An arginine on one helix of the target, an ESAT-6-like protein from Arthrobacter, sits where the two chains of an antibody Fv meet. In the starting design, two VL aspartates pair with its charge while a VH threonine rests against it.

Target sequence: MAAAEGTFDPAICAPHGFEVHDLARRVAQCADEADGVLSQLGRLLMEQWQSPAGDAYRRTLAVHMGSLRNARDALQEASAVVTRHAMELAAVTRRGF

Starting design: VH: EVQLVESGGGLVQPGGSLRLSCAASGFTLSDYRMHWVRQAPGKGLEWVASIFTKFGTTYYADSVKGRFTISADTSKNTAYLQMNSLRAEDTAVYYCARRDYDEDGFPITGLGYWGQGTLVTVSS VL: DIQMTQSPSSLSASVGDRVTITCRASQSINIDLAWYQQKPGKAPKLLIYSFLLLQSGVPSRFSGSRSGTDFTLTISSLQPEDFATYYCQQDRSHPWTFGQGTKVEIK

Predicted structure:
């Protein structure tokens, strides 16, 4: 297959736009799952545990939550970029590419 | 030595237009999300708009949506805020800002780098 | 939109005093709260992110804590250079919102 993402006849080119939209949806779902994990971790900071060890635990957890939040944000942006790509592909296919 | 320098502020009449610039140095602007935050005289801070040039994504506060456009020119390493249909309530110091990054290359939440600000006064 | 309510709006304290500033979010923001210091005529300076993590170069007399949606900035021993206005900010969701500020005056 010479085209990177599929064939170019009208019946087959339409599925490429649909597949790219489904990819965007799956990426957005991963972002939602990451957000859910962030919610759970936010309830595990153990603020009643007031000691040097507890303070270190919360700082460490907050750093890891920051990393996970950055990953969620990247997935949200990737989903938006993939959606824009799918819309561009759909426009090209509709013109009889 | 990240530096952000805003310019383009001034006095403008209601309904007028103004373009603010945020000249960046010490980093490649297109690799970072850039933000505009404003502060009306004697008031608090208000987020206005954000852009991530690498992916072409933009975000706006409802109060400016449809009137303001955030953009960037990577060849000049500069972000812009085009402000149209200006109102008296848009009078503020406008800051551009960027997140800082930790030693592992992950962005720190909050805004670690700020310009000095540029004053926009909208008055008849 | 998530509203951030700071208290008090202003306070006066002596050098060496323990100062606390409170910020209440109108709904859960998890850990996504930042504290800024702003001196007259200057841009804000990030002090604390993720409600408890100190930004590089910020003195250890600054700390942050949380109880539910109530967030606290504490200065354990106020110094003359701490005269400023302090703002909290949520960055959980757009639009990002700031508290109205707390002015700290040193006597």

All structures and binding effects here are a prediction model's presumably sensible estimates, not measurements. Numbering runs sequentially along each chain. Binder residues are marked VH or VL, and unmarked residues belong to the target.

The arginine is R69. To one side, VH reaches along the helix to N70, E77, V81 and R84. To the other, VL covers a nonpolar patch around L45, A62 and M65 and forms salt bridges with D35 and E47.

## Candidate 1: VH T109G

The CDR-H3 edit VH T109G ranks far lower than the starting design. The threonine lies against R69, and with glycine the model finds no reliable placement for the antibody. Lost packing or a more flexible loop could be responsible.

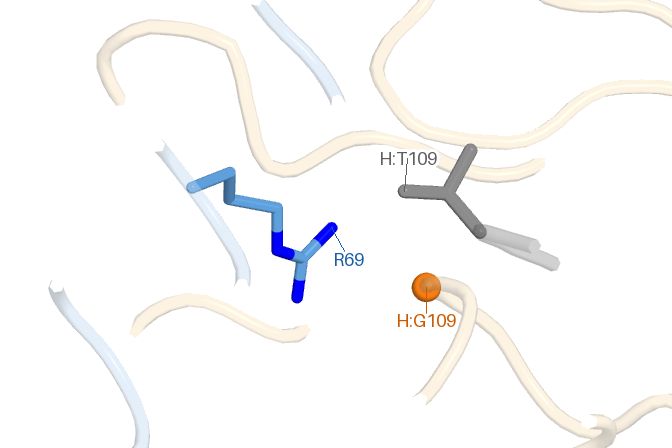
VH T109G beside R69, with the old side chain in gray, the new residue in orange and the target in blue. Throughout, dashed lines are the polar contacts of just the one model drawn; only those that persist from model to model count as bonds in the text.

## Candidate 2: VL F51G

VL F51G, in CDR-L2, is predicted to be neutral, so the starting design stays. The phenyl ring leans on L45, whereas glycine makes no lasting contact. Neighboring VL L52 gains packing against A62, which may make up for the loss.

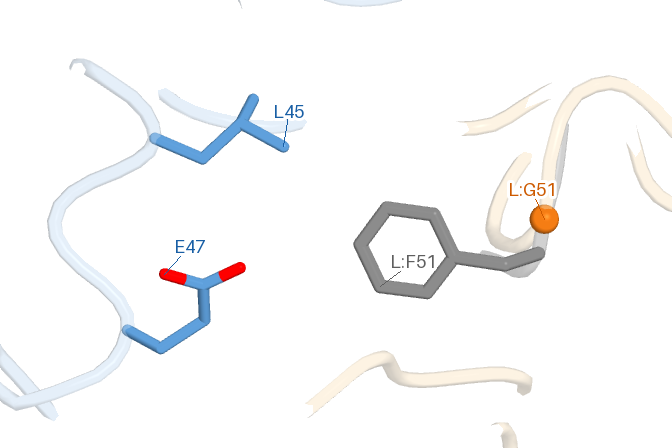
VL F51G with target residues L45 and E47.

## Candidate 3: VH F55T and VH Y59R

Together, the CDR-H2 edits VH F55T and VH Y59R are superior by the score, and both carry forward into the best design so far. Threonine keeps the phenylalanine's packing against V81 and its backbone hydrogen bond to R84, while adding packing and a hydrogen bond with E77. At VH 59, tyrosine only grazes E77 and arginine finds no stable partner.

A hydroxyl suits a carboxylate neighbor better than a phenyl ring does. That is a plausible source of the gain, although the paired edits cannot be credited separately.

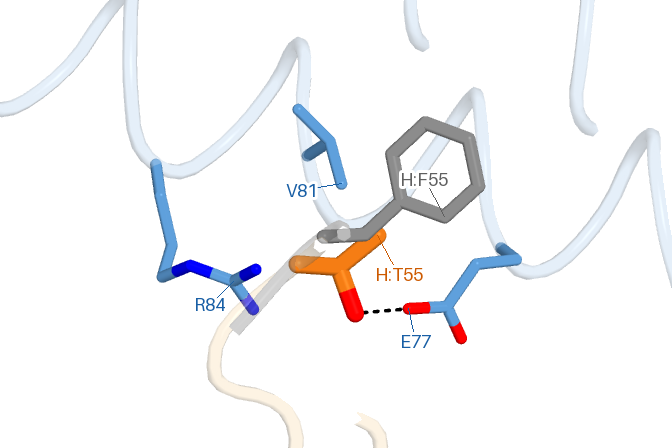
VH F55T with target residues E77, V81 and R84.

## Candidate 4: VH P107N and VL N30L

Combining VH P107N with VL N30L leaves predicted affinity about the same, and neither is kept. In CDR-H3, proline's packing and backbone hydrogen bond with N70 give way to asparagine resting on G66. VH R99 also loses its bond to N70 and lies near the like charge of R69. In CDR-L1, leucine trades a hydrogen bond to the L38 backbone for packing against L38 and S39. Gains and losses may cancel.

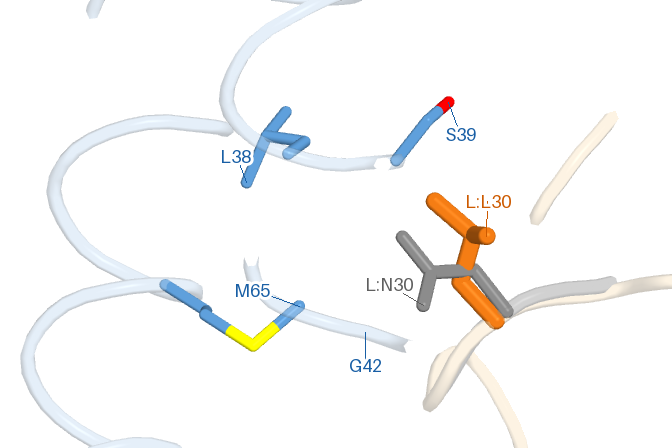
VL N30L with target residues L38, S39, G42 and M65.

## Candidate 5: VL I31M and VL R92H

The pair VL I31M and VL R92H is disfavored by the calculation. In CDR-L1, isoleucine touches both A62 and M65, but methionine retains only M65. In CDR-L3, histidine removes an unfavorable approach to R72 but also gives up arginine's salt bridge with D35. Either loss could account for the drop.

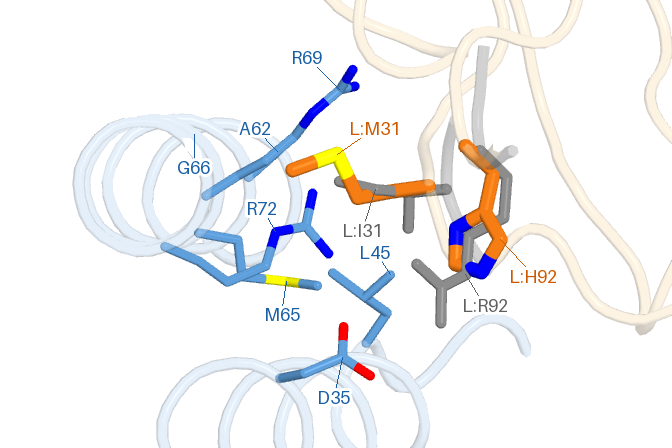
VL I31M and VL R92H amid target residues including D35, A62, M65 and R72.

## Candidate 6: VH T55D and VH P107N

With VH T55D and VH P107N, predicted affinity is much lower. Aspartate replaces threonine's hydrogen bond to E77 with a negative charge beside that glutamate. The asparagine bonds to N70 and the S67 backbone, and VH R99 gains a salt bridge with D73, but VH T109 loses its contact with R69. Since VH P107N also appears in a neutral pair, repulsion from E77 is the likelier cause.

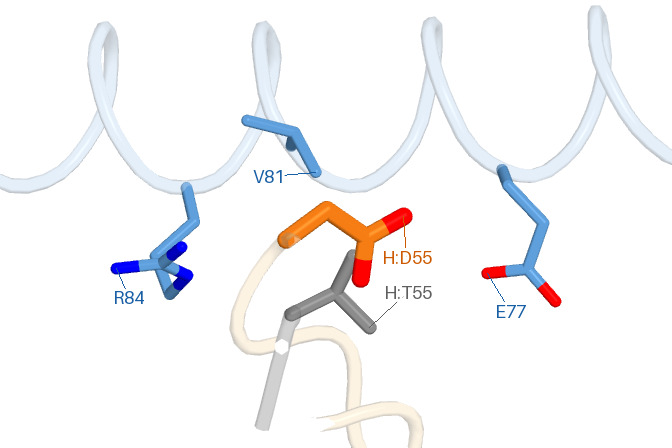
VH T55D with target residues E77, V81 and R84.

## Candidate 7: VL D91E

VL D91E, in CDR-L3, is predicted to be strongly deleterious. Aspartate holds R69 through a salt bridge and a hydrogen bond from its own backbone. Glutamate keeps the bridge and adds packing but loses the hydrogen bond, and the bonds from VH R99 and VH P107 to N70 disappear too. One extra methylene seems enough to disturb this junction, even with the charge conserved.

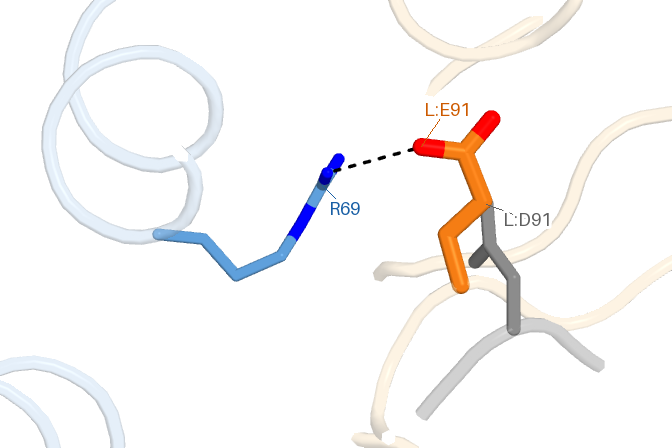
VL D91E beside target residue R69.

## Candidate 8: VH T55Y and VL N30L

The candidate carrying VH T55Y and VL N30L ranks lower. Tyrosine still lies against E77 and V81 but makes no hydrogen bond to E77, perhaps because its hydroxyl sits much farther from the backbone. The leucine again swaps its predecessor's bond to L38 for packing. Suspicion falls mainly on VH 55, though this pair does not isolate it.

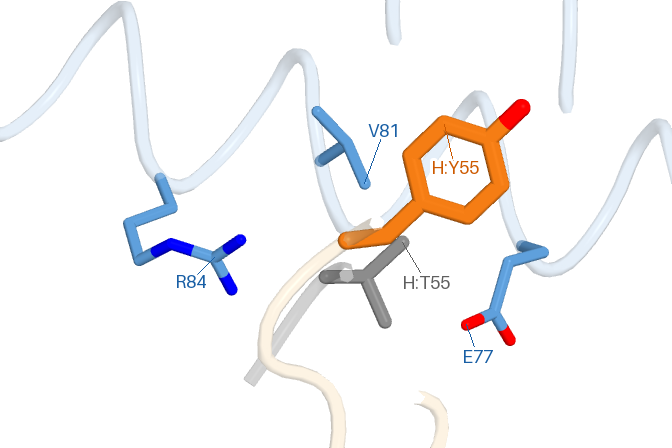
VH T55Y with target residues E77, V81 and R84.

## Candidate 9: VH T55G

On its own, VH T55G is inferior by the score. The backbone hydrogen bond to R84 survives, as it needs no side chain, but the contacts with E77 and V81 vanish. This single edit supports the idea that the threonine side chain itself contributes.

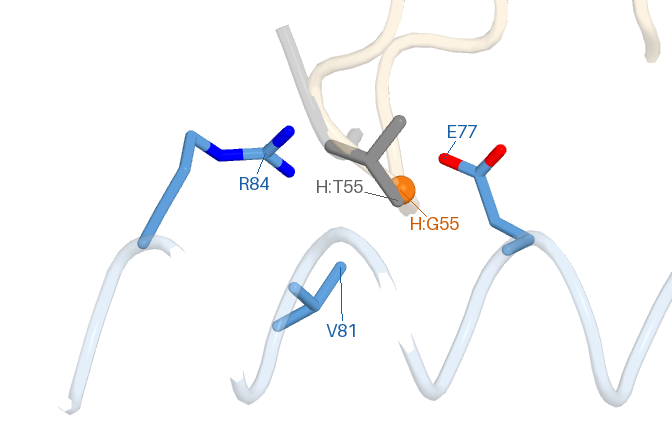
VH T55G with target residues E77, V81 and R84.

## Candidate 10: VL I31N

The calculation heavily disfavors VL I31N. Isoleucine nestles against A62 and M65, while the asparagine variant yields no trustworthy complex whose contacts could be compared. A polar amide is probably a poor match for this patch, where it would shed water with few hydrogen bonds in return.

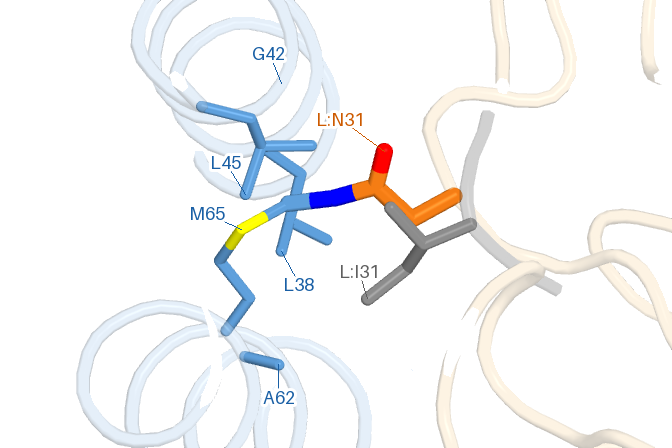
VL I31N with target residues L38, G42, L45, A62 and M65.

## Candidate 11: VH T109Y

VH T109Y ranks higher and joins VH F55T and VH Y59R in the best design so far. Where threonine touches only R69, tyrosine packs against both G66 and R69 and hydrogen-bonds to the target backbone at G66 and N70. Glycine leaves the helix surface exposed, which likely makes room for the ring.

Nearby, VH F106 settles against S67. VH R99 and VH P107 lose their hydrogen bonds to N70, and VH R99 sits close to R69, but the gains apparently outweigh these costs.

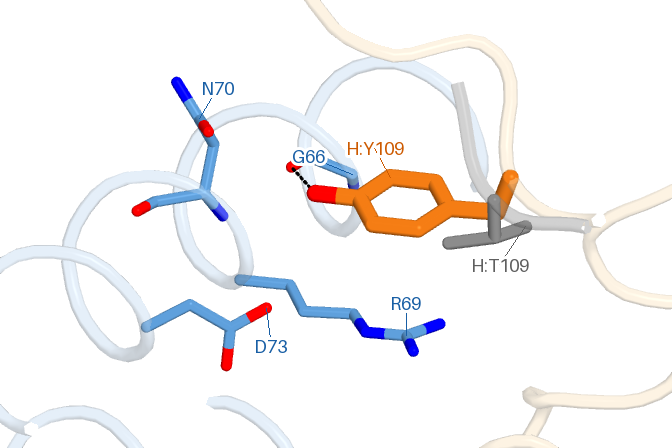
VH T109Y with target residues G66, R69, N70 and D73.

## Candidate 12: VL L52P

Predicted affinity is far lower with VL L52P. Leucine lies along R58 and R59, whereas proline contacts L45 instead, and the antibody shifts on the target. New hydrogen bonds form with D35 and D73, but VH R33 and VH T55 both let go of E77. Proline's constrained backbone may reshape CDR-L2, with effects reaching across the interface.

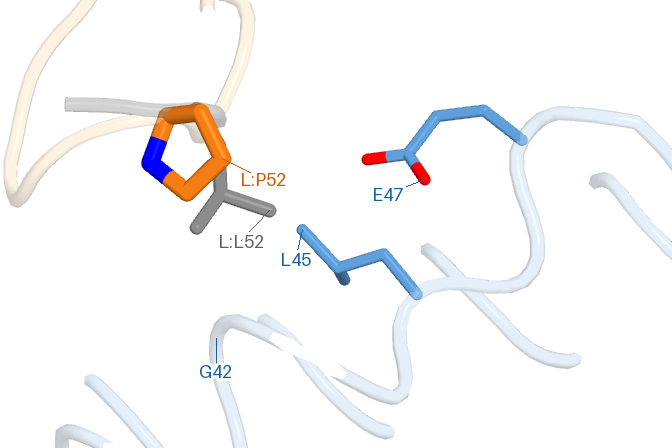
VL L52P with G42, L45 and E47, the old binder overlaid on the new pose.

## Candidate 13: VH T55I and VL N30S

Pairing VH T55I with VL N30S is predicted to be deleterious. Isoleucine is branched like threonine and preserves the packing, but it has no hydroxyl to offer E77, and nearby VH T57 loses its own hydrogen bond and packing there. Serine only skims the target, without the bond to the L38 backbone. Both edits remove polar contacts, so either may contribute.

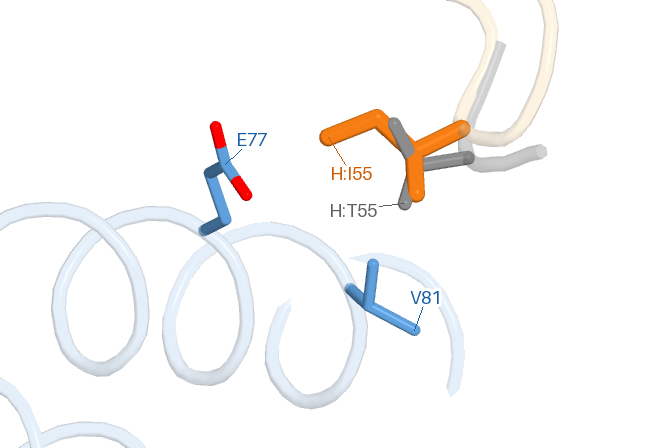
VH T55I with target residues E77 and V81.

## Candidate 14: VH G56K

VH G56K, in CDR-H2, ranks about level with the best design so far and is not adopted. Glycine scarcely reaches R84, while lysine hydrogen-bonds to it through the binder's backbone. The new side chain finds no partner, which may be why the added contact brings no clear benefit.

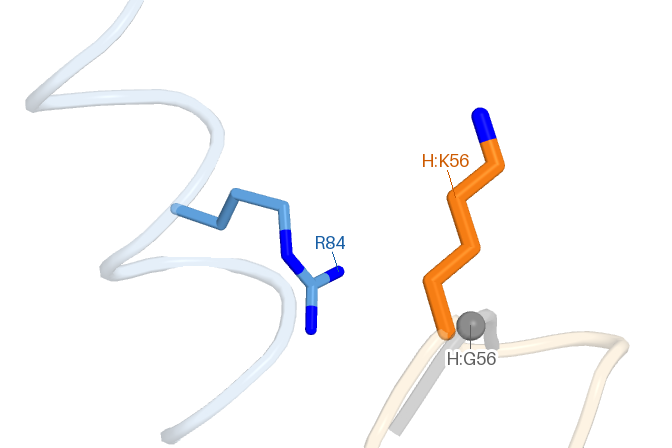
VH G56K beside target residue R84.

## Candidate 15: VH F106G and VH Y109T

VH F106G with the reversion VH Y109T is far inferior by the score. Glycine abandons the contact with S67, and threonine only brushes R69, without tyrosine's packing or its bonds to the target backbone. Losing both rings leaves CDR-H3 with much less contact along the helix. The reversion probably explains part of the drop, given candidate 11.

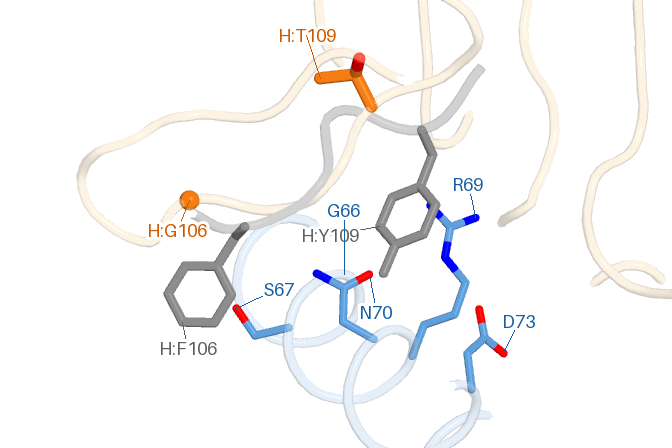
VH F106G and VH Y109T with G66, S67, R69, N70 and D73.

## Candidate 16: VH F106T

VH F106T is disfavored by the calculation. The smaller side chain rests on N70 instead of S67, and the antibody repositions. VH Y109 gains contacts with D73, while VH R33 and VH T55 lose theirs with E77. The phenyl ring may therefore help set the orientation that lets the other VH loops reach that glutamate.

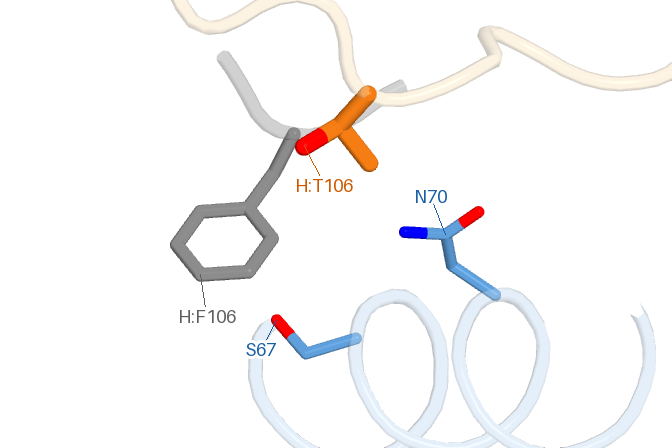
VH F106T with target residues S67 and N70.

## The final design

The overall best is candidate 11, which carries VH F55T, VH Y59R and VH T109Y with VL unchanged. It ranks far higher than the starting design, and its interface is predicted with confidence.

Final sequence: VH: EVQLVESGGGLVQPGGSLRLSCAASGFTLSDYRMHWVRQAPGKGLEWVASIFTKTGTTRYADSVKGRFTISADTSKNTAYLQMNSLRAEDTAVYYCARRDYDEDGFPIYGLGYWGQGTLVTVSS VL: DIQMTQSPSSLSASVGDRVTITCRASQSINIDLAWYQQKPGKAPKLLIYSFLLLQSGVPSRFSGSRSGTDFTLTISSLQPEDFATYYCQQDRSHPWTFGQGTKVEIK

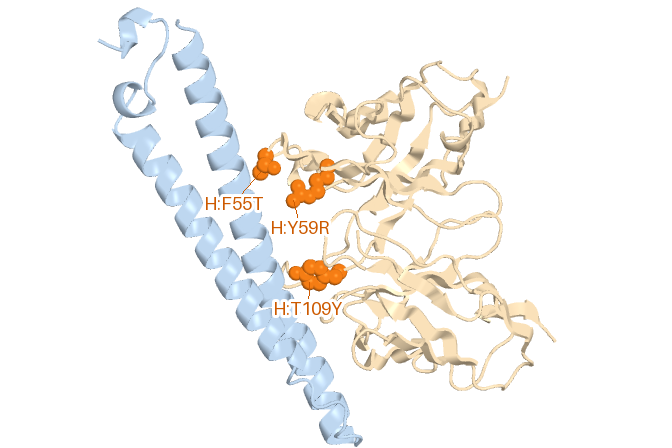
The final complex, with the target pale blue, the binder pale orange and the side chains that differ from the start as orange spheres.

## What this target wants from a binder

Around R69, the predictions favor acidic partners at VL 32 and VL 91, with aspartate preferred to glutamate at the latter. They also favor aromatic side chains in CDR-H3: tyrosine at VH 109 to cover G66 and bond to the helix backbone, and phenylalanine at VH 106 against S67. At E77, they favor a small hydrogen-bond donor, threonine, at VH 55, alongside VH R33 and VH T57.

On the VL side, the preferred residues are nonpolar, with isoleucine at VL 31 against A62 and M65 and leucine at VL 52 along R58 and R59. The ring at VL 51 appears dispensable, and VH 56 tolerates lysine.

The predictions argue against a negative charge beside E77, a polar amide at VL 31, proline at VL 52 and small residues in place of the two CDR-H3 rings. They also disfavor designs that gain contacts elsewhere while giving up the hydrogen bond from VH 55 to E77.